A lone tryptophan, set on a short helix among aspartates, marked the site on our target, a DUF4377 domain-containing protein. Facing this acidic surface was our binder, a nanobody.

The target sequence was: MKNMIILLTLVLSLSPMVQEQTITATYNGFEDDTYYFSGEDGNPYEFQDVDDSVWDSFDLLDASTVDRLYKVSYTIDEELDNETGDTYESYRITKLVLIK

The nanobody began as: AVQLQASGGGFVQPGGSLRLSCAASGFTFSNNGLGWFRQAPGKEREFVSAIRWSDGTTYYADSVKGRFTISRDNSKNTVYLQMNSLRAEDTATYYCARIRGFRENRVNTPSAADVWGQGTQVTVSS

Predicted structure:
């Protein structure tokens, strides 16, 4: 008589499911709290935030980073406007790789 | 438009205290920081302290550690600099600034700031 106890341990890897997207785009500059890019797909891309680690490689306030082509990784976050109480979408750069 | 309003400067004796305020308007606070820089006559603007808006991470110049405390009140869009044990060498115009890229070896440079407030004078003299 064989008693077999199967302990199924479900280990949920709770890595955040961040929907990261990637484009190839030219940096147009920073103005009015917005980082402007022109995508190779013909679309404009406007980012409100940049992860701190990106600044180690690229000073997006400096003219030397403008008019260059990047592989841009980003996420879309939901943010709260402290003045109005409304939520809005915020585009945040998570990674930049210089192409040329 | 983003604006920063610094206030709270004045005259104080050595060993005294002052509290500076920097009220911010018109911007989103995710990964931005706010910081304090100071400039004495004939000297370059130097870093004092900075705080990341989202999580309250702080950095201090070595010359002010243990004497100055930076804090934030997100409900008032305001950053504070509590300055204790003031010394004559703390005499300067103090500026608040918004910092892009909140990295320890970046926040200490004026070029990391994209918005500057008006200065407030701090004078420490007996």
């Amino acid at each position: 008589m064989k008693n077999m106890i199967i302990l199924l341990t479900l280990v949920l890897s709770l890595s955040p499911m961040v929907q990261e997207q990637t484009i190839t785009a030219t940096y147009n500059g920073f103005e009015d709290d917005t980082y402007y890019f022109s995508g190779e797909d013909g679309n404009p891309y406007e980012f409100q935030d940049v992860d701190d680690s990106v600044w180690d490689s690229f000073d997006l306030l400096d003219a030397s980073t403008v008019d260059r082509l990047y592989k841009v990784s980003y996420t879309i976050d939901e943010e709260l406007d402290n003045e109005t109480g409304d939520t809005y979408e915020s585009y945040r750069i998570t990674k930049l790789v210089l192409i040329k | 438009a983003v604006q920063l309003q610094a206030s709270g400067g004045g005259f104080v004796q050595p060993g005294g205290s002052l509290r500076l305020s920097c009220a911010a308007s018109g911007f989103t606070f995710s990964n931005n920081g706010l910081g304090w820089f100071r400039q004495a006559p004939g000297k370059e603007r130097e870093f004092v302290s900075a705080i990341r808006w989202s999580d309250g991470t702080t950095y201090y110049a070595d010359s002010v550690k243990g004497r100055f405390t930076i804090s934030r009140d997100n409900s008032k869009n305001t950053v504070y600099l509590q300055m204790n044990s003031l010394r004559a060498e703390d005499t300067a115009t103090y500026y608040c600034a918004r910092i892009r890229g909140f990295r320890e070896n970046r926040v200490n440079t004026p070029s990391a700031a994209d918005v500057w407030g008006q200065g407030t004078q701090v004078t420490v003299s007996s």

All structures and changes in binding came from computational prediction, and none was measured at the bench. Residues were numbered sequentially along each chain, without an antibody scheme. Each step was compared with the best design so far, the reference.

We began with alanine 113 to tyrosine, in the binder's CDR3, and the predicted effect on binding was negative. Neither side chain touched the target steadily. The binder's Arg100 stopped resting against target Leu61, so the extra bulk may have disturbed the loop indirectly.

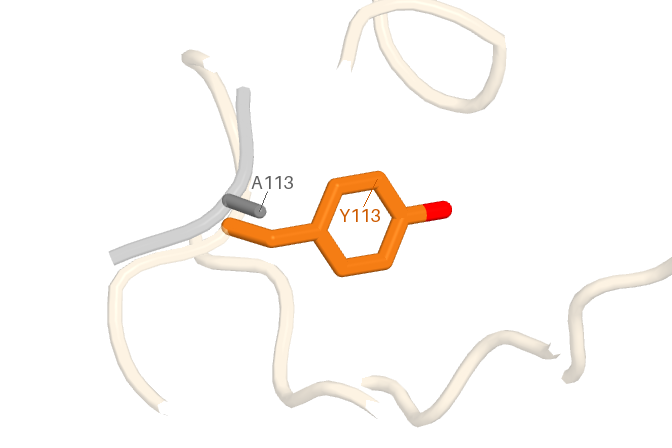
Alanine 113 to tyrosine, old side chain gray and new orange, with no target residue (blue in other close-ups) near enough to draw. Only one of the repeated predictions is pictured each time, with dashes for its possible hydrogen bonds; the discussion ignores those that don't recur across predictions.

Changing arginine 52 to lysine, in CDR2, made the nanobody a stronger predicted binder. Both residues formed a salt bridge with target Asp52, but with lysine present, the binder's Asn31 gained packing and a hydrogen bond to the backbone at target Val50. Perhaps the smaller cation let CDR1 settle closer. This variant became the reference.

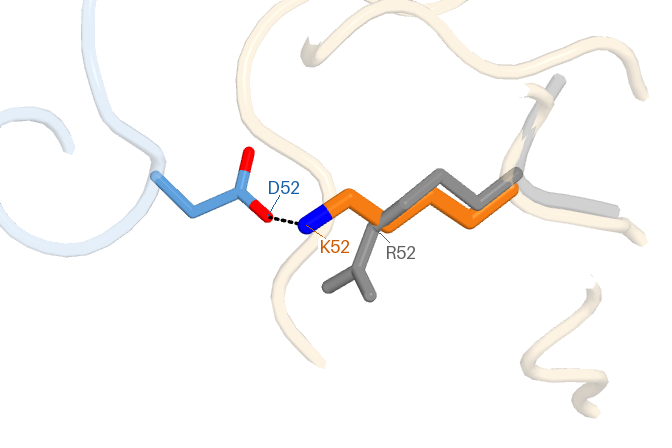
Arginine 52 to lysine, beside target Asp52.

Asparagine 31 to glutamine, in CDR1, greatly destabilized the modelled complex. Asn31 had nestled against a target loop, hydrogen bonding with Asp49, Asp51 and the Val50 backbone. With glutamine, the nanobody could not be placed reliably, suggesting that the amide's reach mattered as well as its chemistry.

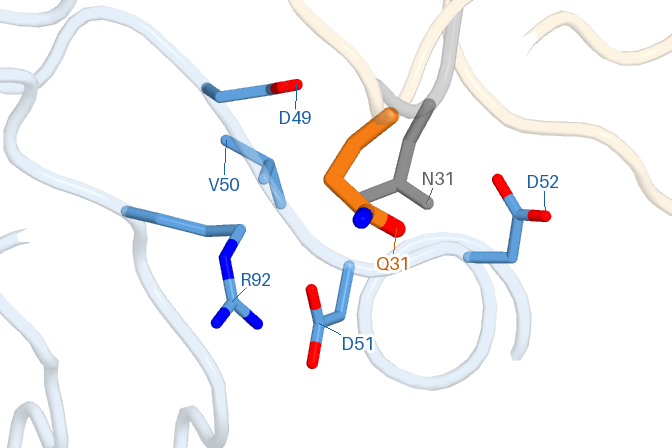
Asparagine 31 to glutamine, with target Asp49, Val50 and Asp51.

Against the reference, asparagine 31 to valine lost heavily on predicted affinity. No dependable binding arrangement emerged. Valine offered a similar size, but its branched hydrocarbon could not reproduce the side-chain hydrogen bonds to that target loop, a likely reason for the loss.

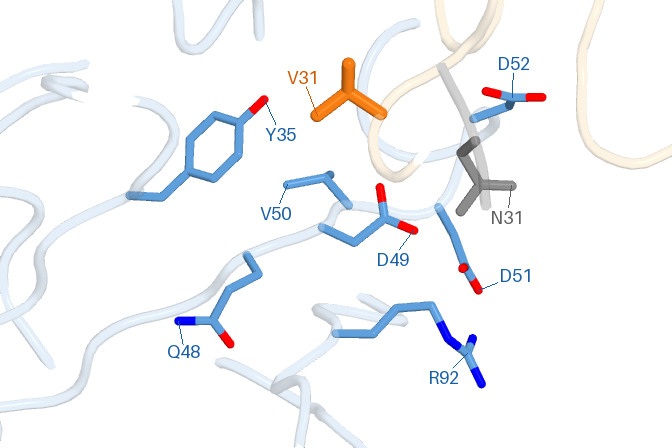
Asparagine 31 to valine, overlaid on the reference pose near target Asp49, Val50 and Asp51.

With phenylalanine 102 to tyrosine, in CDR3, predicted recognition of the target was far poorer. Phe102 had hydrogen bonded to target Asp52 through its backbone, which tyrosine could also have done, yet the variant's position became uncertain. The contacts did not explain this.

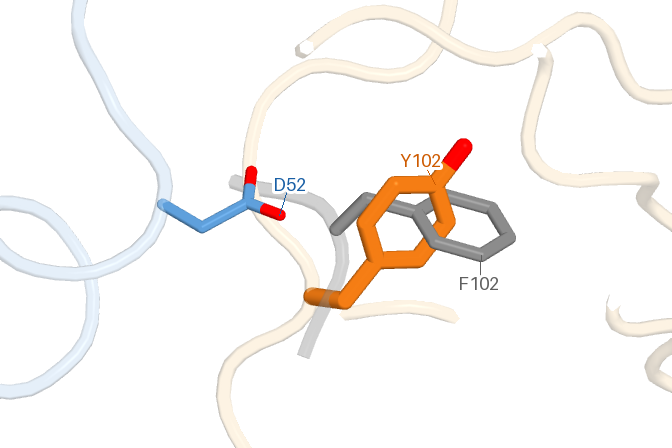
Phenylalanine 102 to tyrosine, beside target Asp52.

Back in CDR1, the computed effect of asparagine 31 to phenylalanine on binding was strongly negative. A large nonpolar ring probably could neither fit nor satisfy the polar niche beside target Asp49 and Asp51, and no convincing complex formed.

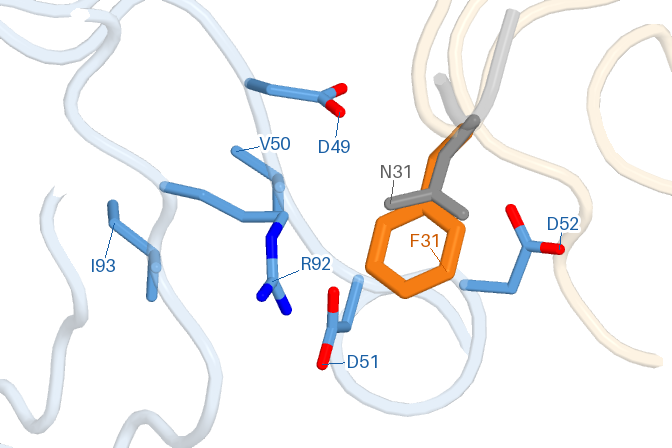
Asparagine 31 to phenylalanine, overlaid on the reference pose near target Asp49, Asp51 and Arg92.

Replacing phenylalanine 102 with histidine was predicted to leave a much weaker binder. The smaller, more polar ring gave no trustworthy arrangement. Since the original contact with target Asp52 used only the binder's backbone, the cause again remained unclear.

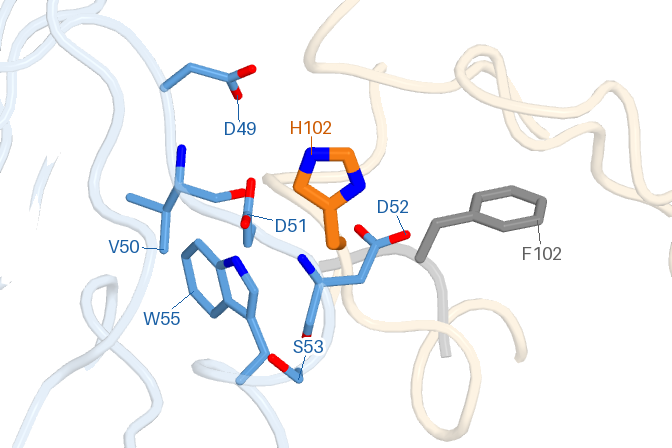
Phenylalanine 102 to histidine, overlaid on the reference pose near target Asp52, Ser53 and Trp55.

The next step, asparagine 31 to tyrosine, severely destabilized the predicted complex. The nanobody had no well-defined placement. Tyrosine could hydrogen bond, but its hydroxyl presumably sat too far out, on too large a ring, to stand in for the short amide at target Val50 and Asp51.

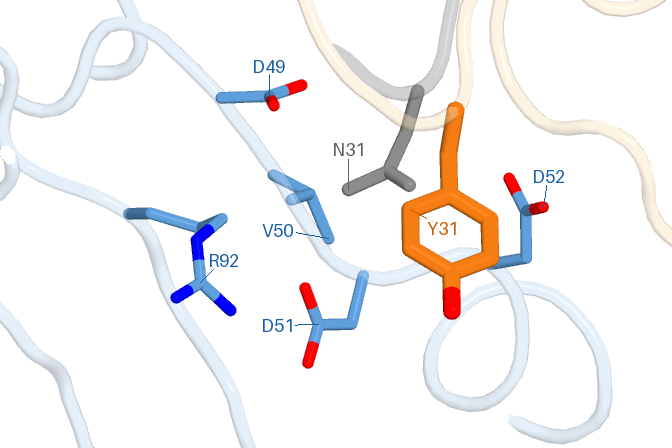
Asparagine 31 to tyrosine, overlaid on the reference pose near target Asp49, Val50 and Asp51.

Alanine 112 to glycine, in CDR3, fell far behind the reference on predicted affinity. Alanine had only grazed target Leu61, yet without its methyl group the whole arrangement became doubtful. Added loop flexibility seemed a likelier cause than that faint contact.

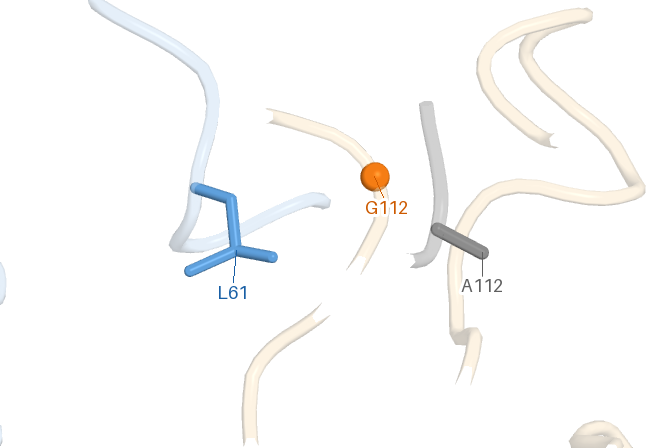
Alanine 112 to glycine, beside target Leu61.

With phenylalanine 29 to asparagine, in CDR1, modelled recognition was much poorer. The ring had merely brushed target Asp49, whereas asparagine lay against it and hydrogen bonded to the backbone of target Gln48. Those gains could not explain the loss; the ring may have helped shape CDR1.

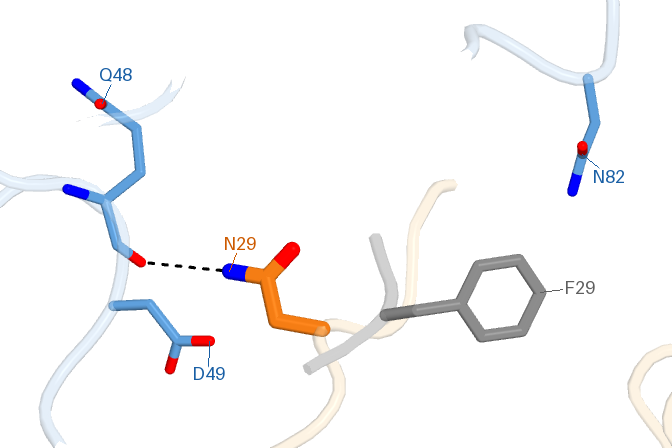
Phenylalanine 29 to asparagine, with target Gln48, Asp49 and Asn82.

Next door, threonine 28 to isoleucine had a positive effect on predicted binding. Threonine had hydrogen bonded to target Tyr88 in the starting design, but had no lasting contact in the reference, and isoleucine made none either. The binder's Asn31 even gave up a hydrogen bond to target Asp49. Although the contacts left the gain unexplained, Ile28 joined Lys52 in the reference.

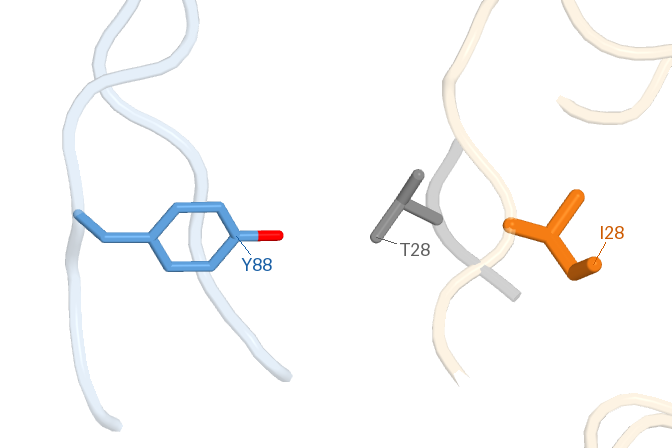
Threonine 28 to isoleucine, near target Tyr88.

On this new background, phenylalanine 29 to asparagine again made a far weaker predicted binder. The ring now lay against target Gln48 and Asp49, and asparagine kept only the Asp49 contact, consistent with a need for a broad side chain here.

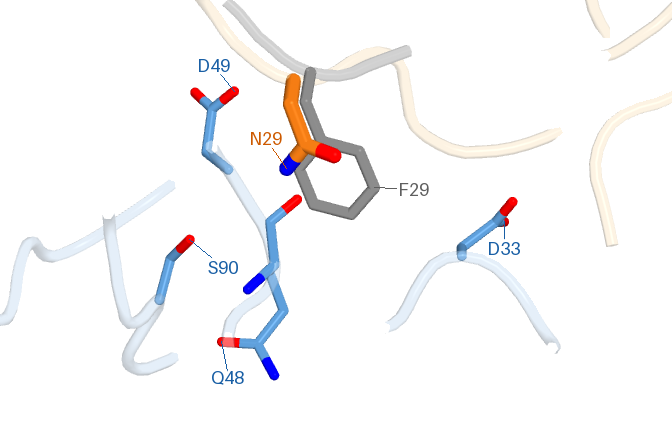
Phenylalanine 29 to asparagine, with target Asp33, Gln48, Asp49 and Ser90.

Phenylalanine 27 to leucine, also in CDR1, stabilized the modelled complex. Phenylalanine had leaned on Tyr88 in a target strand; leucine reached both that residue and target Asp81, while the backbone of binder Gly26 gained a hydrogen bond to target Glu83. The smaller hydrophobic group apparently allowed a closer fit, and it was carried into the reference.

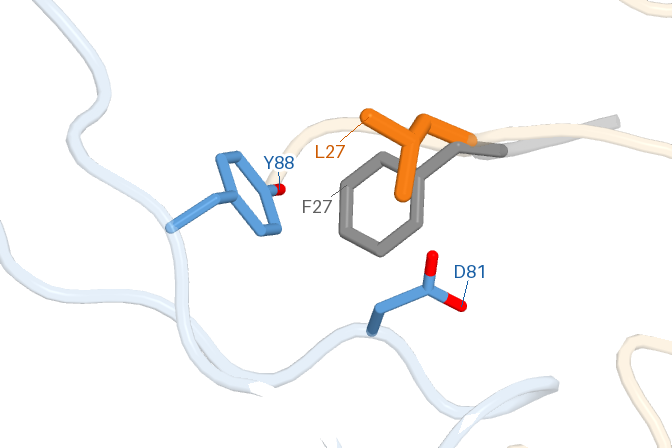
Phenylalanine 27 to leucine, with target Asp81 and Tyr88.

Against that reference, leucine 27 to tyrosine lost on predicted affinity. Tyrosine traded the packing against target Asp81 and Tyr88 for a hydrogen bond to target Glu79. Meanwhile, binder Ser30 lost its own bond to Glu79, and binder Phe29 came away from target Asp33 and Tyr88. The new bond seemed to come at its neighbours' expense.

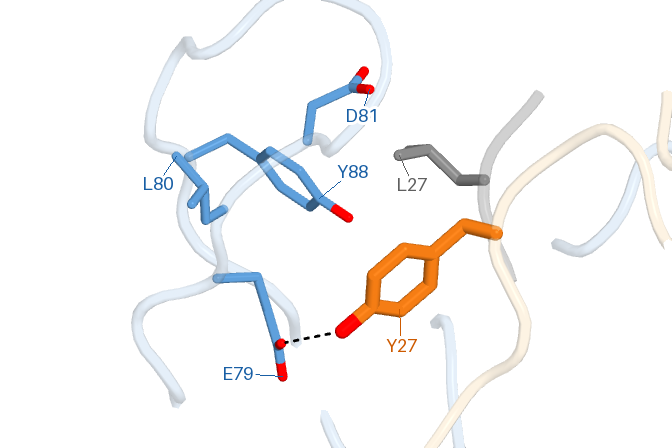
Leucine 27 to tyrosine, with target Glu79, Asp81 and Tyr88.

With arginine 106 to leucine, in CDR3, computed recognition was far poorer. Arginine had lain against the target's tryptophan, Trp55, while forming a salt bridge with target Asp59. Leucine gave no credible placement, probably because it lacked both the reach and the charge.

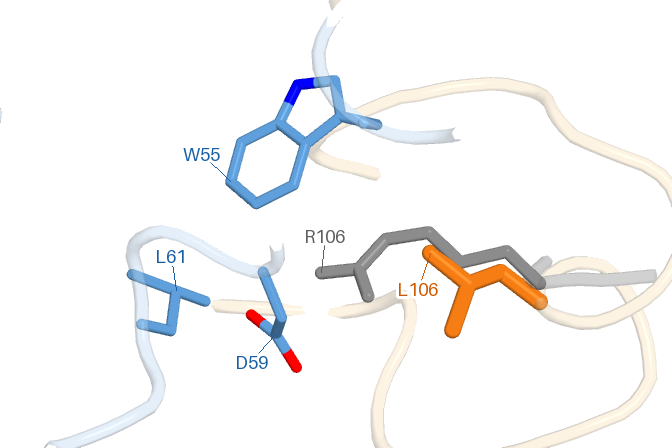
Arginine 106 to leucine, with target Trp55, Asp59 and Leu61.

The predicted effect on binding of aspartate 114 to leucine, further along CDR3, was strongly negative. Aspartate had touched target Phe30 and sat near the like charge of target Asp33. Leucine removed that apparent repulsion, yet the complex became ill-defined. The contacts offered little explanation, though the aspartate might have helped organize its own arginine-rich loop.

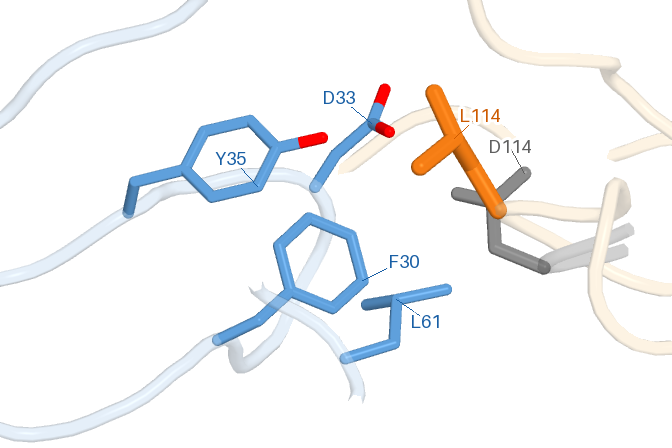
Aspartate 114 to leucine, with target Phe30, Asp33, Tyr35 and Leu61.

Phenylalanine 102 to tyrosine, tried on the current reference, left an about equally good predicted binder. Both residues made the backbone hydrogen bond to target Asp52, and the reference kept phenylalanine. The earlier heavy loss from this same replacement suggested that tolerance depended on the rest of the design.

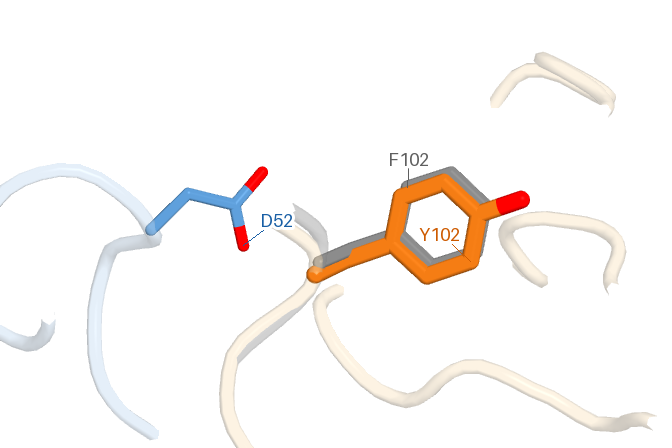
Phenylalanine 102 to tyrosine, with target Asp52.

Phenylalanine 29 to serine sharply destabilized the computed complex. By now this CDR1 ring spanned target Asp33, Gln48, Asp49 and Tyr88, and serine retained only Asp49. Binder Arg100 also lost its hydrogen bond to the Gln48 backbone, and binder Asp114 left target Phe30, although binder Asn31 regained its bond to Asp49. The ring appeared to support both loops.

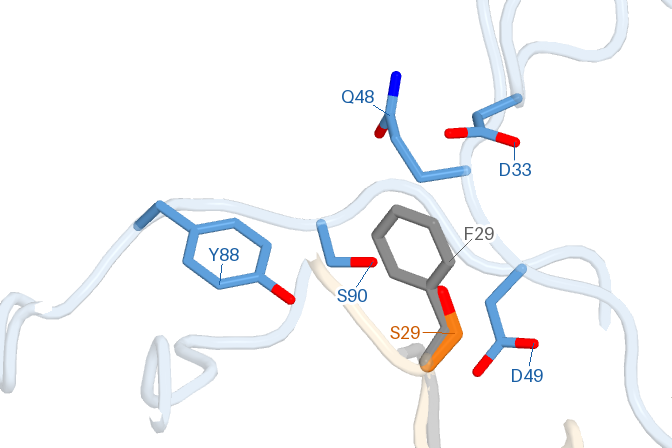
Phenylalanine 29 to serine, with target Asp33, Gln48, Asp49 and Tyr88.

Arginine 100 to isoleucine, in CDR3, lost to the reference by a wide margin on predicted affinity. Isoleucine preserved the packing against target Trp55 and Leu61. Gone were arginine's other target contacts: packing with Phe30 and Tyr35, the salt bridge to Asp33, and hydrogen bonds to Tyr35 and the Gln48 backbone. Hydrophobic contact alone was apparently insufficient.

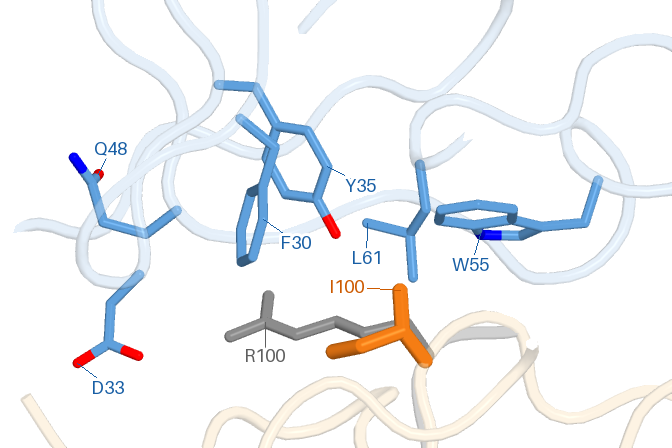
Arginine 100 to isoleucine, with target Phe30, Asp33, Tyr35, Gln48, Trp55 and Leu61.

The best design overall combined arginine 52 to lysine, threonine 28 to isoleucine and phenylalanine 27 to leucine. Its predicted binding was far better than at the start, and its interface was modelled with confidence.

Its sequence was: AVQLQASGGGFVQPGGSLRLSCAASGLIFSNNGLGWFRQAPGKEREFVSAIKWSDGTTYYADSVKGRFTISRDNSKNTVYLQMNSLRAEDTATYYCARIRGFRENRVNTPSAADVWGQGTQVTVSS

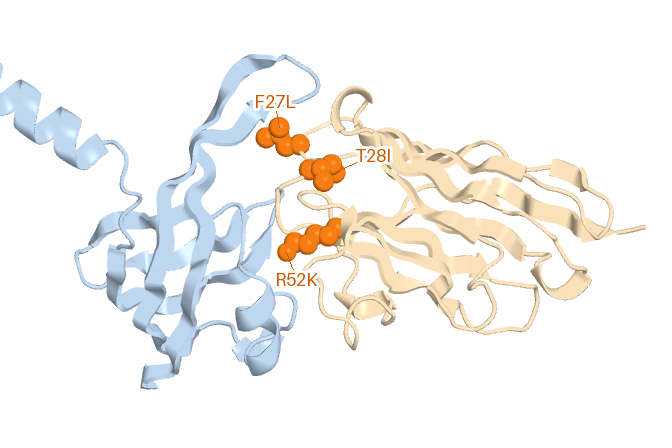
The final complex, with the target pale blue, the binder pale orange and side chains differing from the start as orange spheres.

So what did this target want? The predictions favored long, positive binder side chains facing its aspartates: Arg100 reaching Asp33 among the target's aromatic rings, and Arg106 lying along target Trp55 toward Asp59. Lysine was preferred to arginine at binder position 52. Binder Arg98 and Arg103 also formed salt bridges, but were never varied.

In CDR1, the predictions favored precise shape: a compact hydrophobic leucine at 27, isoleucine at 28, a broad phenylalanine at 29, and asparagine's short amide at 31. They disfavored tyrosine at 27, small polar residues at 29, longer, aromatic or nonpolar residues at 31, and aliphatic substitutes for Arg100 or Arg106. They also favored leaving the binder's Phe102, Ala112, Ala113 and Asp114 alone, even where a side chain looked idle or a charge looked misplaced.